The surface that the binder covers has two parts: one face of a helix, lined with aromatic and greasy side chains and a lysine, and a neighboring strand where oily residues alternate with charged ones. It belongs to an HTH araC/xylS-type domain-containing protein from Eubacteriales, and domains of this type are best known as the DNA-binding parts of bacterial transcription regulators. The structures and binding outcomes described here are all computed predictions; none has been measured.

Target sequence: MEWNEKLQVIIDYVENHLQRKEELIDSDEISKIAECSFGFFQKVFSYMNGISFAEYVRSRKLTLAGYDLKSTDLKVIDISYKYGYDSPTSFTKAFQLFHGVSPREARNQNVVLKVVPKMQISERHEFSWRIERKDSFRLVGKSIIVSCENNLHFKKIPEKCRMGNF

The binder is a minibinder of 72 residues.

Starting design: MTKENMKILAEAVMFENEPLFKGFKIIEEKPIEKGYVFYAETEDGNKASVYAYKKDDGSLELVLVPEDEESN

In silico complex, binder last:
């Protein structure tokens, strides 16, 4: 499964775990889906997307909290707990930092709130890595790097991949 | 993506692939078409290279190349 396929599954998993329920976002589940350590996933996510995974999750929660304030009569305390905050005070601070207005102000229909949408994977570039061993074989005047199915040989440079053609 | 970000990813990929890349530190970097090659060594003189580059479709690929210490 390619990286973006794994990322799509992870994004869908996150969307189903943004609210306080008996299930929390589990880093071990993300590691299983990504087939790598959670720390490695976080680094790749951050550098490929320009935002940390933790900040992405927080931004999604605060976006949905904004929708709840606009569309329901739920109390601020209930919305704060719905999205996993320990107190209405911490929620209100985070909400105001993210949206630029208080939760009370957000209920005003004339107040425009910030939106971080669910990540769109189809518009993102792929990420991959592999290990290859360098062949001792050398052509006169040219070194060759080759990608193999078993990834243990360094034989020639692919025509489209001129990695520092040497 | 910047050189520094590619370098951080190269270090992360080496760390994710321990023990093969244990103790390697990047000592030199050179530009290549659409990316960089990072040369890494251990204190014992073992060598490796990490190629980090964008493919024609814009995807990012890293290729980790430990030096083969076999004589040929």
């Amino acid at each position: 499964m390619e990286w973006n396929e794994k990322l799509q599954v992870i994004i869908d998993y996150v969307e189903n775990h943004l609210q306080r329920k008996e299930e929390l976002i589990d880093s071990d589940e993300i590691s299983k889906i990504a087939e790598c350590s959670f720390g490695f996933f976080q680094k790749v996510f951050s550098y490929m997307n320009g935002i940390s995974f933790a900040e992405y999750v927080r931004s999604r929660k605060l976006t949905l909290a904004g929708y709840d304030l606009k569309s329901t009569d739920l109390k601020v305390i209930d919305i704060s707990y719905k999205y996993g905050y320990d107190s209405p005070t911490s929620f209100t601070k985070a909400f105001q930092l993210f949206h630029g207005v208080s939760p009370r102000e957000a209920r005003n229909q004339n107040v425009v709130l910030k939106v971080v949408p669910k990540m769109q994977i189809s518009e993102r570039h792929e990420f991959s890595w592999r290990i290859e061993r360098k062949d001792s074989f050398r052509l006169v005047g040219k070194s060759i790097i080759v990608s193999c199915e078993n990834n243990l040989h360094f034989k020639k440079i692919p025509e489209k991949c001129r990695m520092g053609n040497f | 993506m910047t050189k520094e970000n590619m370098k951080i990813l190269a270090e992360a990929v080496m760390f994710e692939n321990e023990p093969l890349f244990k103790g390697f530190k990047i000592i030199e970097e050179k530009p290549i078409e659409k990316g960089y090659v990072f040369y890494a060594e251990t204190e014992d003189g073992n060598k490796a290279s990490v190629y980090a580059y964008k493919k024609d479709d814009g995807s990012l690929e890293l290729v980790l190349v430990p030096e083969d210490e076999e004589s040929n």

In the starting model, the binder's first helix lies against the target's helix. Binder Asn5, Ile8 and Leu9 sit on target Tyr47, Ala12 and Val13 reach target Phe40, and the side chain of Glu16 hydrogen-bonds to target Ser37, including its backbone. The binder's fourth strand runs beside the target's strand: Leu60, Leu62 and Leu64 form backbone hydrogen bonds along target residues 126 to 132, while Glu61 forms a salt bridge with target Arg130. Leu20 and Phe21, in the loop after the helix, cover target Ile131. This design is the first reference.

The first step changes the helix and the first strand. In the Ile8Phe/Ile32Val variant, the interaction with the target is predicted to be weakened, and the reference stays. Ile8 rests on target Tyr47; Phe8 leaves it and sits against Lys43 instead. Position 32 has no steady target contact before or after. The pose shifts, and binder Val65 loses target Lys134. The larger phenylalanine may not fit where isoleucine did.

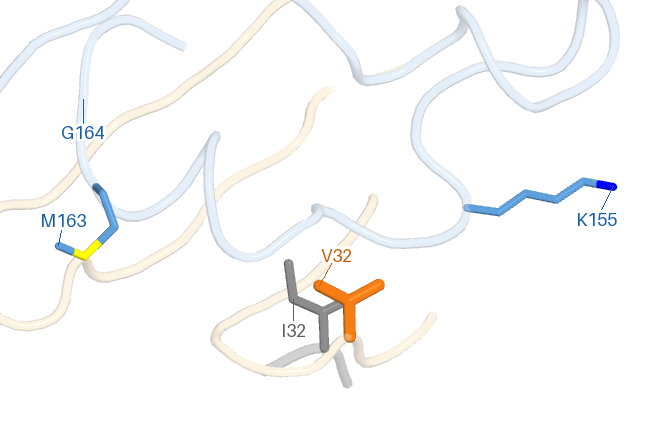
Close-up of Ile32Val, with the old side chain gray, the new one orange and the target's residues blue, here Lys155, Met163 and Gly164. Each close-up shows one of several predicted models, with close polar atoms joined by dashes; some don't hold up in repeat predictions, and the text doesn't count them.

The next step puts polar groups into both halves of the interface. Val13Glu/Leu64Gln against the target: predicted unfavorable, by a wide margin, so the reference is unchanged. Val13 packs against target Phe40 and Trp129, and Leu64 covers Ile131 while its backbone pairs with Arg130 and Glu132. The model finds no trustworthy placement for the variant, so its new contacts cannot be read. A likely reason is that a charge and an amide are poor substitutes for oily side chains here.

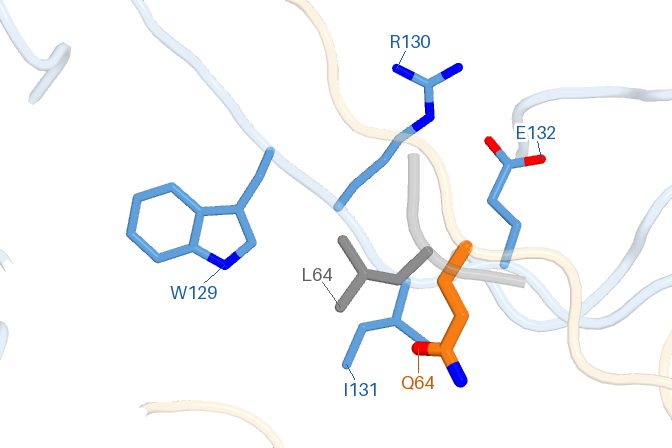
Close-up of Leu64Gln, with the variant laid onto the earlier design's pose, near target Trp129, Arg130, Ile131 and Glu132.

The third step changes neighboring strands. For Lys54Ile/Glu61Ile, binding to the target is predicted to be higher, and this variant becomes the reference. Lys54 has no steady target contact, and neither does Ile54. Glu61 gives up its hydrogen bond to target Ser128 and its salt bridge with Arg130, and Ile61 only grazes those two residues. The pose shifts, and binder Pro66 gains target Arg133. The contacts do not explain the gain well; perhaps the lost salt bridge was worth little. The two changes are not separated.

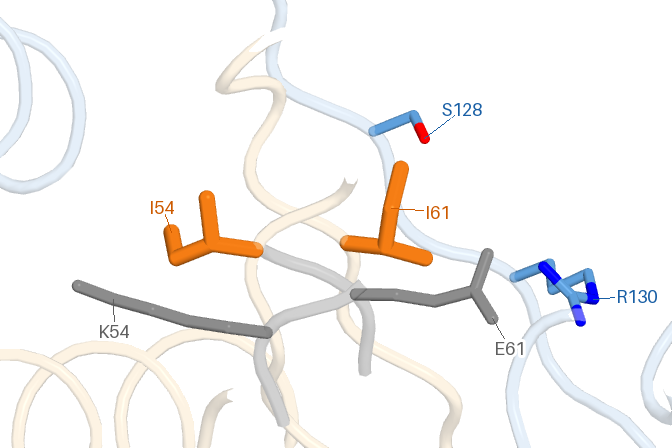
Close-up of Glu61Ile and Lys54Ile, with target Ser128 and Arg130.

The fourth step makes conservative changes along the pairing strand and one in the loop beyond it. Once the Leu62Val/Leu64Met/Glu67Gln variant is considered, binding is expected to decrease relative to the reference, which stays. Val62 still packs on target Trp129 and Met64 on Ile131, both with their backbone pairing intact, and position 67 has no steady contact either way. The pose shifts, however, and binder Phe21 comes off target Ile131. That loss fits the drop, but which change causes it is unclear.

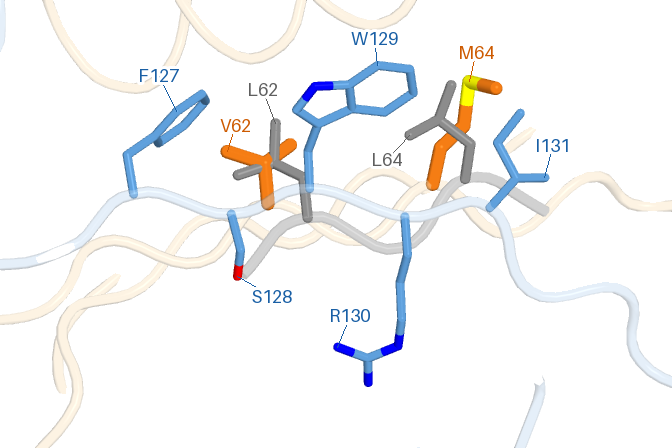
Close-up of Leu62Val and Leu64Met, with target Phe127, Ser128, Trp129, Arg130 and Ile131.

The next step places two tyrosines on the same strand. In the Gly58Tyr/Leu64Tyr variant, the interaction with the target is predicted to be much weakened, and the reference holds. Tyr58 gains packing on target Met48 and His125 and a backbone pairing with Ser128, where Gly58 only brushed His125. Leu64 pairs with target Arg130 and Glu132 and covers Ile131; Tyr64 pairs with Glu132 and Lys134 and packs on Arg133. The pose is a different one. The bulk of the tyrosines may be what displaces the strand, and the new contacts do not make up for it.

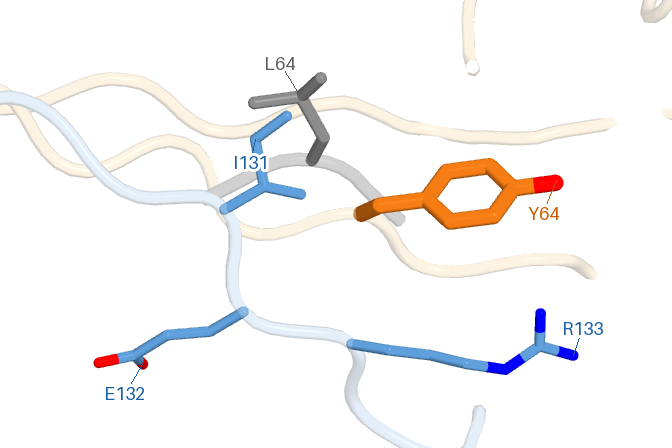
Close-up of Leu64Tyr, with the old binder laid onto the new pose, near target Ile131, Glu132 and Arg133.

The sixth step returns to the helix. Asn5Glu/Glu16Leu against the target: predicted strongly unfavorable, and the reference stays. Asn5 packs on target Tyr47. Glu16 packs on Cys36 and Phe40 and hydrogen-bonds to Ser37. The variant has no reliable modelled pose. Leucine cannot make Glu16's side-chain hydrogen bonds, which is a plausible cause, though Asn5Glu is present too.

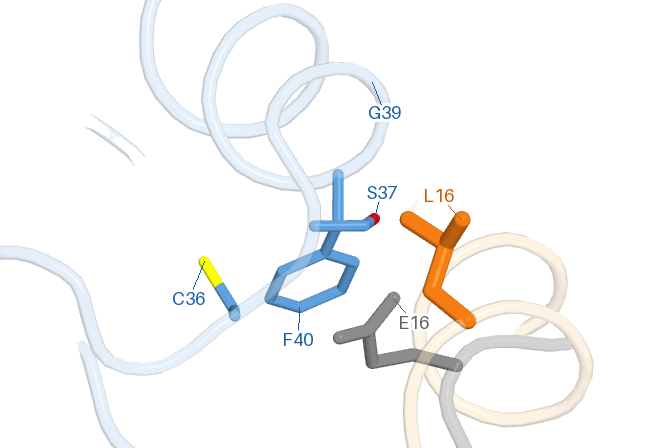
Close-up of Glu16Leu, with the variant laid onto the earlier design's pose, near target Cys36, Ser37, Gly39 and Phe40.

The next step tries an aromatic residue at the same helix position. For Glu16Tyr/Tyr39Leu, binding to the target is predicted to be far lower, and the reference is kept. Tyr39 has no steady target contact to lose, whereas Glu16 has its bonds to target Ser37. Again the model settles on no dependable pose. Tyrosine keeps a polar group but lacks the carboxylate and is bulkier, so a poor fit beside Ser37 is a reasonable inference.

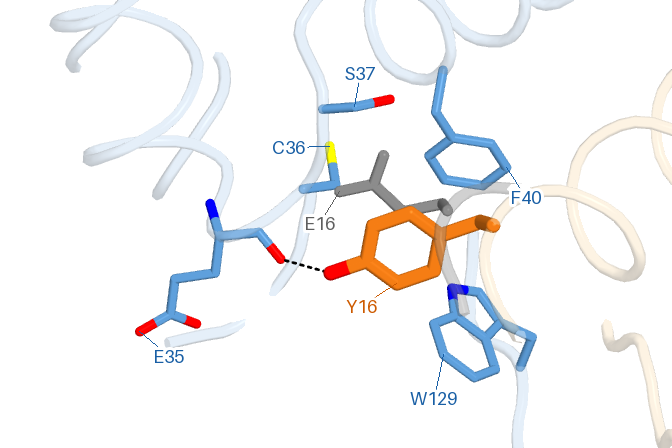
Close-up of Glu16Tyr, with target Glu35, Cys36, Ser37, Phe40 and Trp129.

The eighth step changes the loop after the helix and the third strand. Once the Phe21Leu/Tyr51Arg variant is considered, binding is expected to decrease relative to the reference, which stays. Phe21 covers target Ile131, but Leu21 has no steady contact. Tyr51 only skims Lys134, and Arg51 touches nothing steadily. In the shifted pose, binder Glu18 gains a salt bridge with target Arg133, while Leu62 loses Trp129. Leucine's smaller side chain probably covers Ile131 less well.

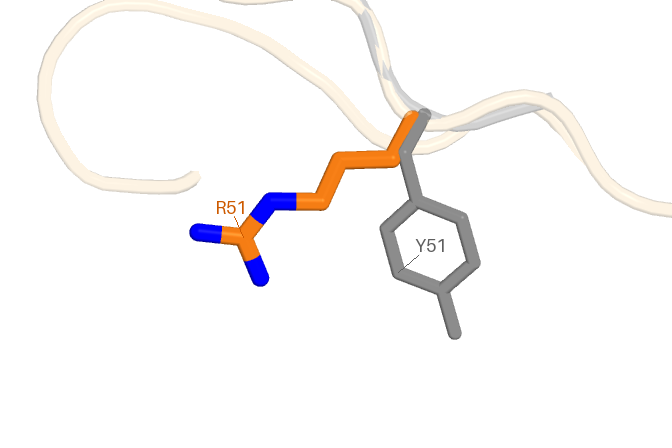
Close-up of Tyr51Arg, with the old binder laid onto the new pose and no target residue close enough to be drawn.

The next step works mostly away from the interface. In the Tyr39Asp/Glu67Ser/Asn72Gln variant, the interaction with the target is predicted to be preserved, and the reference is not replaced. Positions 39 and 72 have no steady target contact before or after, and Ser67 merely grazes Lys134. The pose shifts a little contact around: binder Val63 gains target Phe137, and Pro66 loses Arg133. With so little touching the target, a level result is unsurprising.

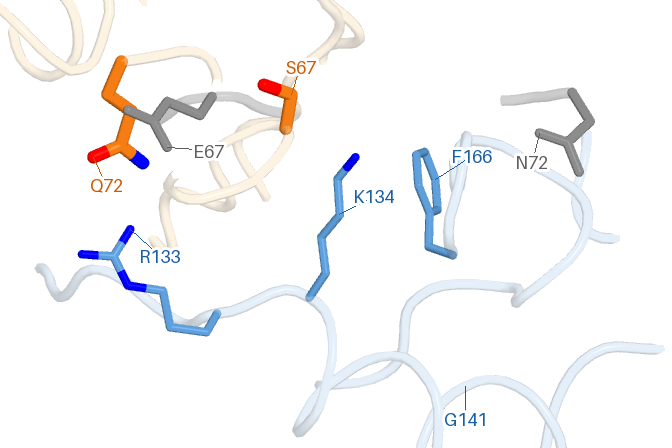
Close-up of Glu67Ser and Asn72Gln, with target Arg133, Lys134, Gly141 and Phe166.

The tenth step revisits the middle of the helix. Val13Thr/Glu67Gln against the target: predicted highly unfavorable, with the reference unchanged. Val13 packs on target Phe40 and Trp129, while Glu67 has no steady contact. No believable pose emerges for the variant. Threonine is close to valine in size but carries a hydroxyl, so polarity between two aromatic residues is the likelier problem.

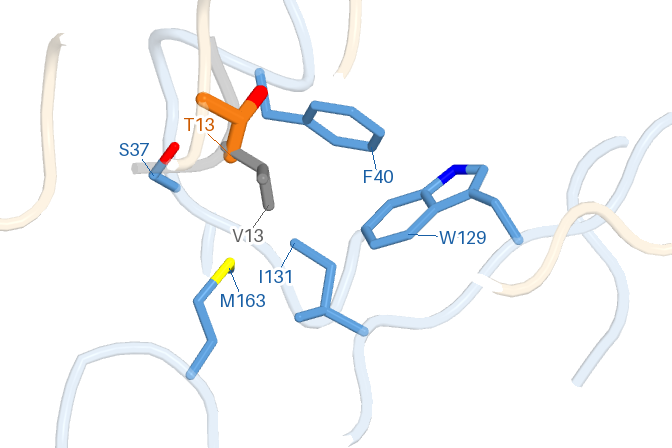
Close-up of Val13Thr, with target Ser37, Phe40, Trp129, Ile131 and Met163.

The next step adds a charge to the helix and another to the start of the pairing strand. For Asn5Arg/Ser59Glu, binding to the target is predicted to be far lower, and the reference stays. Arg5 still packs on target Tyr47. Glu59 still packs on Glu126 and gains a hydrogen bond to Ser128. The pose shifts: binder Leu60 gains target Tyr47, but Ile8 loses it, Phe21 loses Ile131 and Pro66 loses Arg133. Placing Glu59 against Glu126 sets like charges together, which may contribute.

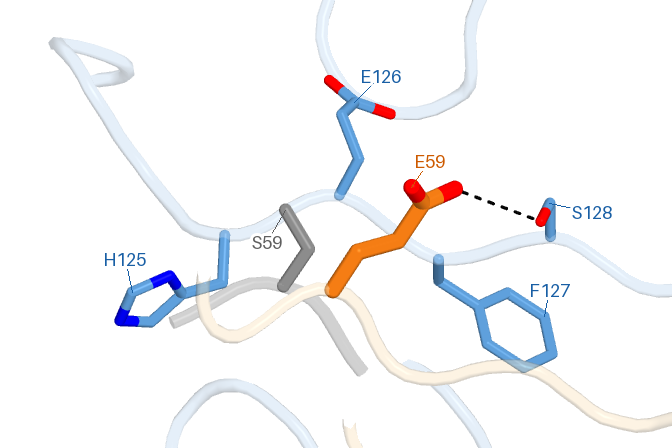
Close-up of Ser59Glu, with target His125, Glu126, Phe127 and Ser128.

The twelfth step alters the helix and the loop after it. Once the Ala12Gly/Val13Thr/Leu20Lys variant is considered, binding is expected to decrease greatly relative to the reference, which stays. Ala12 packs on target Phe40, Val13 on Phe40 and Trp129, and Leu20 on Ile131. The variant's pose cannot be trusted. All three changes remove oily surface, a probable reason, but their shares cannot be told apart.

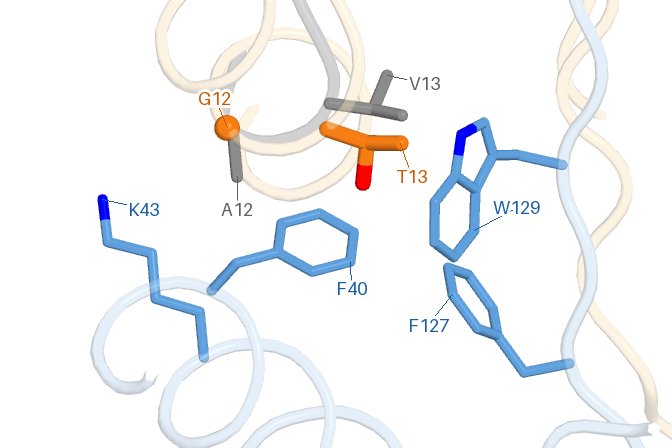
Close-up of Val13Thr and Ala12Gly, with the variant laid onto the earlier design's pose, near target Phe40, Lys43, Phe127 and Trp129.

The next step enlarges the helix face and adds a charge on the strand. In the Ala12Phe/Glu16Tyr/Val65Glu variant, the interaction with the target is predicted to be severely weakened, and the reference stays. Ala12 sits on target Phe40, Glu16 bonds to Ser37, and Val65 packs on Lys134. The model offers no secure pose. Two bulky rings on one helix face may crowd the target, although Val65Glu cannot be excluded as a cause.

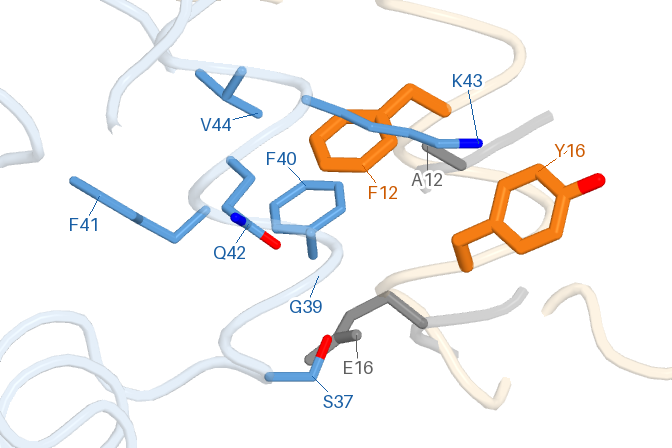
Close-up of Glu16Tyr and Ala12Phe, with the variant laid onto the earlier design's pose, near target Ser37, Gly39, Phe40, Phe41, Gln42, Lys43 and Val44.

The fourteenth step touches the helix, a loop and the pairing strand. Asn5Glu/Glu33Leu/Leu60Phe against the target: predicted favorable, and this variant becomes the reference. Glu5 still packs on target Tyr47. Leu33 lightly touches Val146, where Glu33 had no steady contact. Phe60 keeps Leu60's packing on Met48 and Phe127 and its backbone pairing with Glu126 and Ser128. As the pose shifts, binder Leu9 gains target Lys43 and Leu62 gains Phe127, while Pro66 loses Arg133. Phenylalanine's larger aromatic surface suits this greasy patch, but the changes are not tested apart.

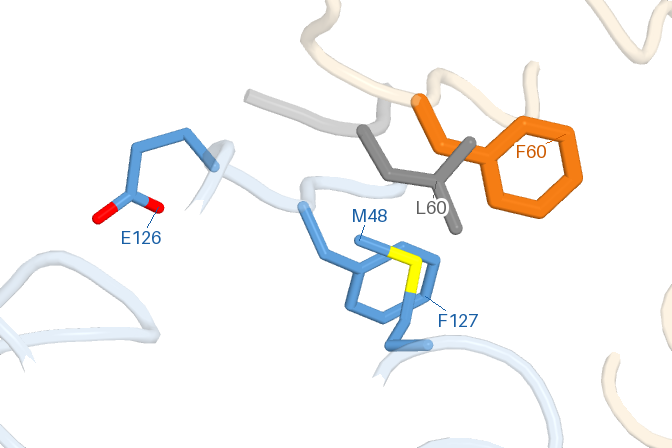
Close-up of Leu60Phe, with target Met48, Glu126 and Phe127.

The next step adds tyrosines to two loops. For Leu20Tyr/Glu69Tyr, binding to the target is predicted to be lower, and the reference stays. Leu20 packs on target Ile131, but Tyr20 barely meets it. Position 69 has no steady contact before or after, and the pose shifts. The bulkier, more polar tyrosine seems less suited to Ile131.

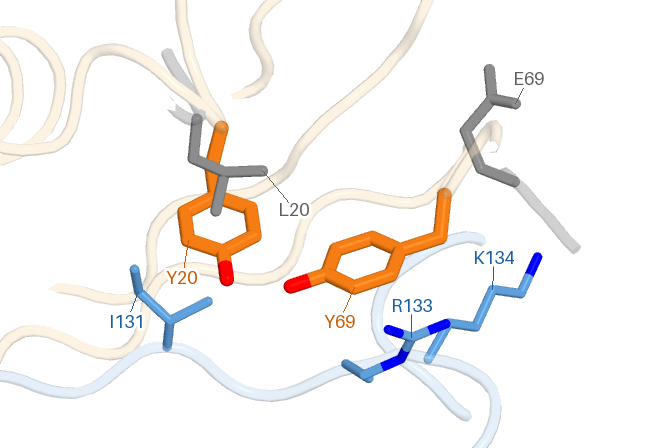
Close-up of Leu20Tyr and Glu69Tyr, with target Ile131, Arg133 and Lys134.

The sixteenth step exchanges oily residues in the helix and strand and adds one in a loop. Once the Leu9Phe/Phe60Met/Glu67Ile variant is considered, binding is expected to decrease sharply relative to the reference, which stays. Leu9 packs on target Lys43, Val44 and Tyr47, Phe60 on Met48 and Phe127, and Glu67 only grazes Lys134. No firm pose is predicted. Since greasy character is largely kept, shape may matter here, but the changes cannot be separated.

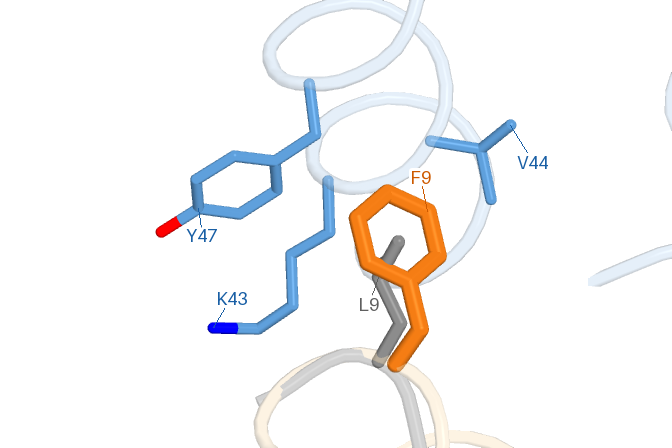
Close-up of Leu9Phe, with the variant laid onto the earlier design's pose, near target Lys43, Val44 and Tyr47.

The best design overall is therefore the one from the fourteenth step, carrying Asn5Glu, Glu33Leu, Lys54Ile, Leu60Phe and Glu61Ile. Its binding is predicted to be far stronger than that of the starting design.

Best design: MTKEEMKILAEAVMFENEPLFKGFKIIEEKPILKGYVFYAETEDGNKASVYAYIKDDGSFILVLVPEDEESN

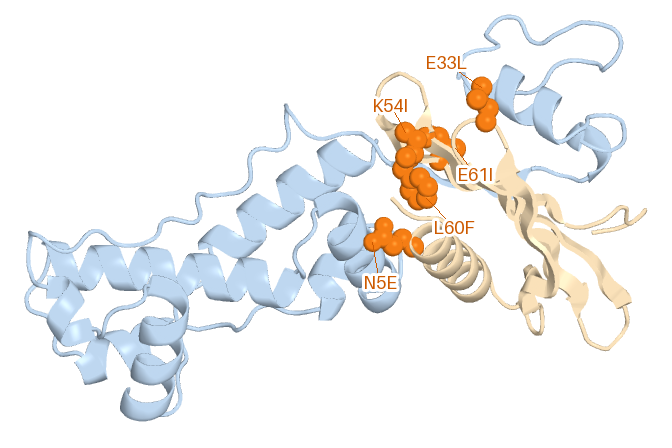
The whole complex, with the target pale blue, the binder pale orange and the side chains that differ from the start shown as orange spheres.

For this target, the predictions favor a helix and a strand that work together. On the helix, they favor oily side chains of modest size at Ile8, Leu9, Ala12 and Val13, facing target Phe40, Lys43, Val44, Tyr47 and Trp129. Val13 has the most consistent support: glutamate and threonine there both accompany large losses, though never alone. Glu16 is the polar exception, bonded to target Ser37, and both leucine and tyrosine in its place come with large losses. Position 5 is less settled, since asparagine, glutamate and arginine can all pack on target Tyr47.

On the strand, the predictions favor phenylalanine or leucine at position 60 against target Met48 and Phe127, and leucine at 62 and 64 against Trp129 and Ile131, with the backbone pairing kept in place. Isoleucine at 61 appears better than glutamate, though it arrived together with Lys54Ile. In the loop, Leu20 and Phe21 serve best as oily cover for target Ile131. What to avoid is polar or charged groups at these oily positions, added bulk that may push the helix or strand out of place, and a negative charge beside target Glu126. Because most changes were tested in company, single changes at positions 5, 54, 60 and 61 would teach the most next.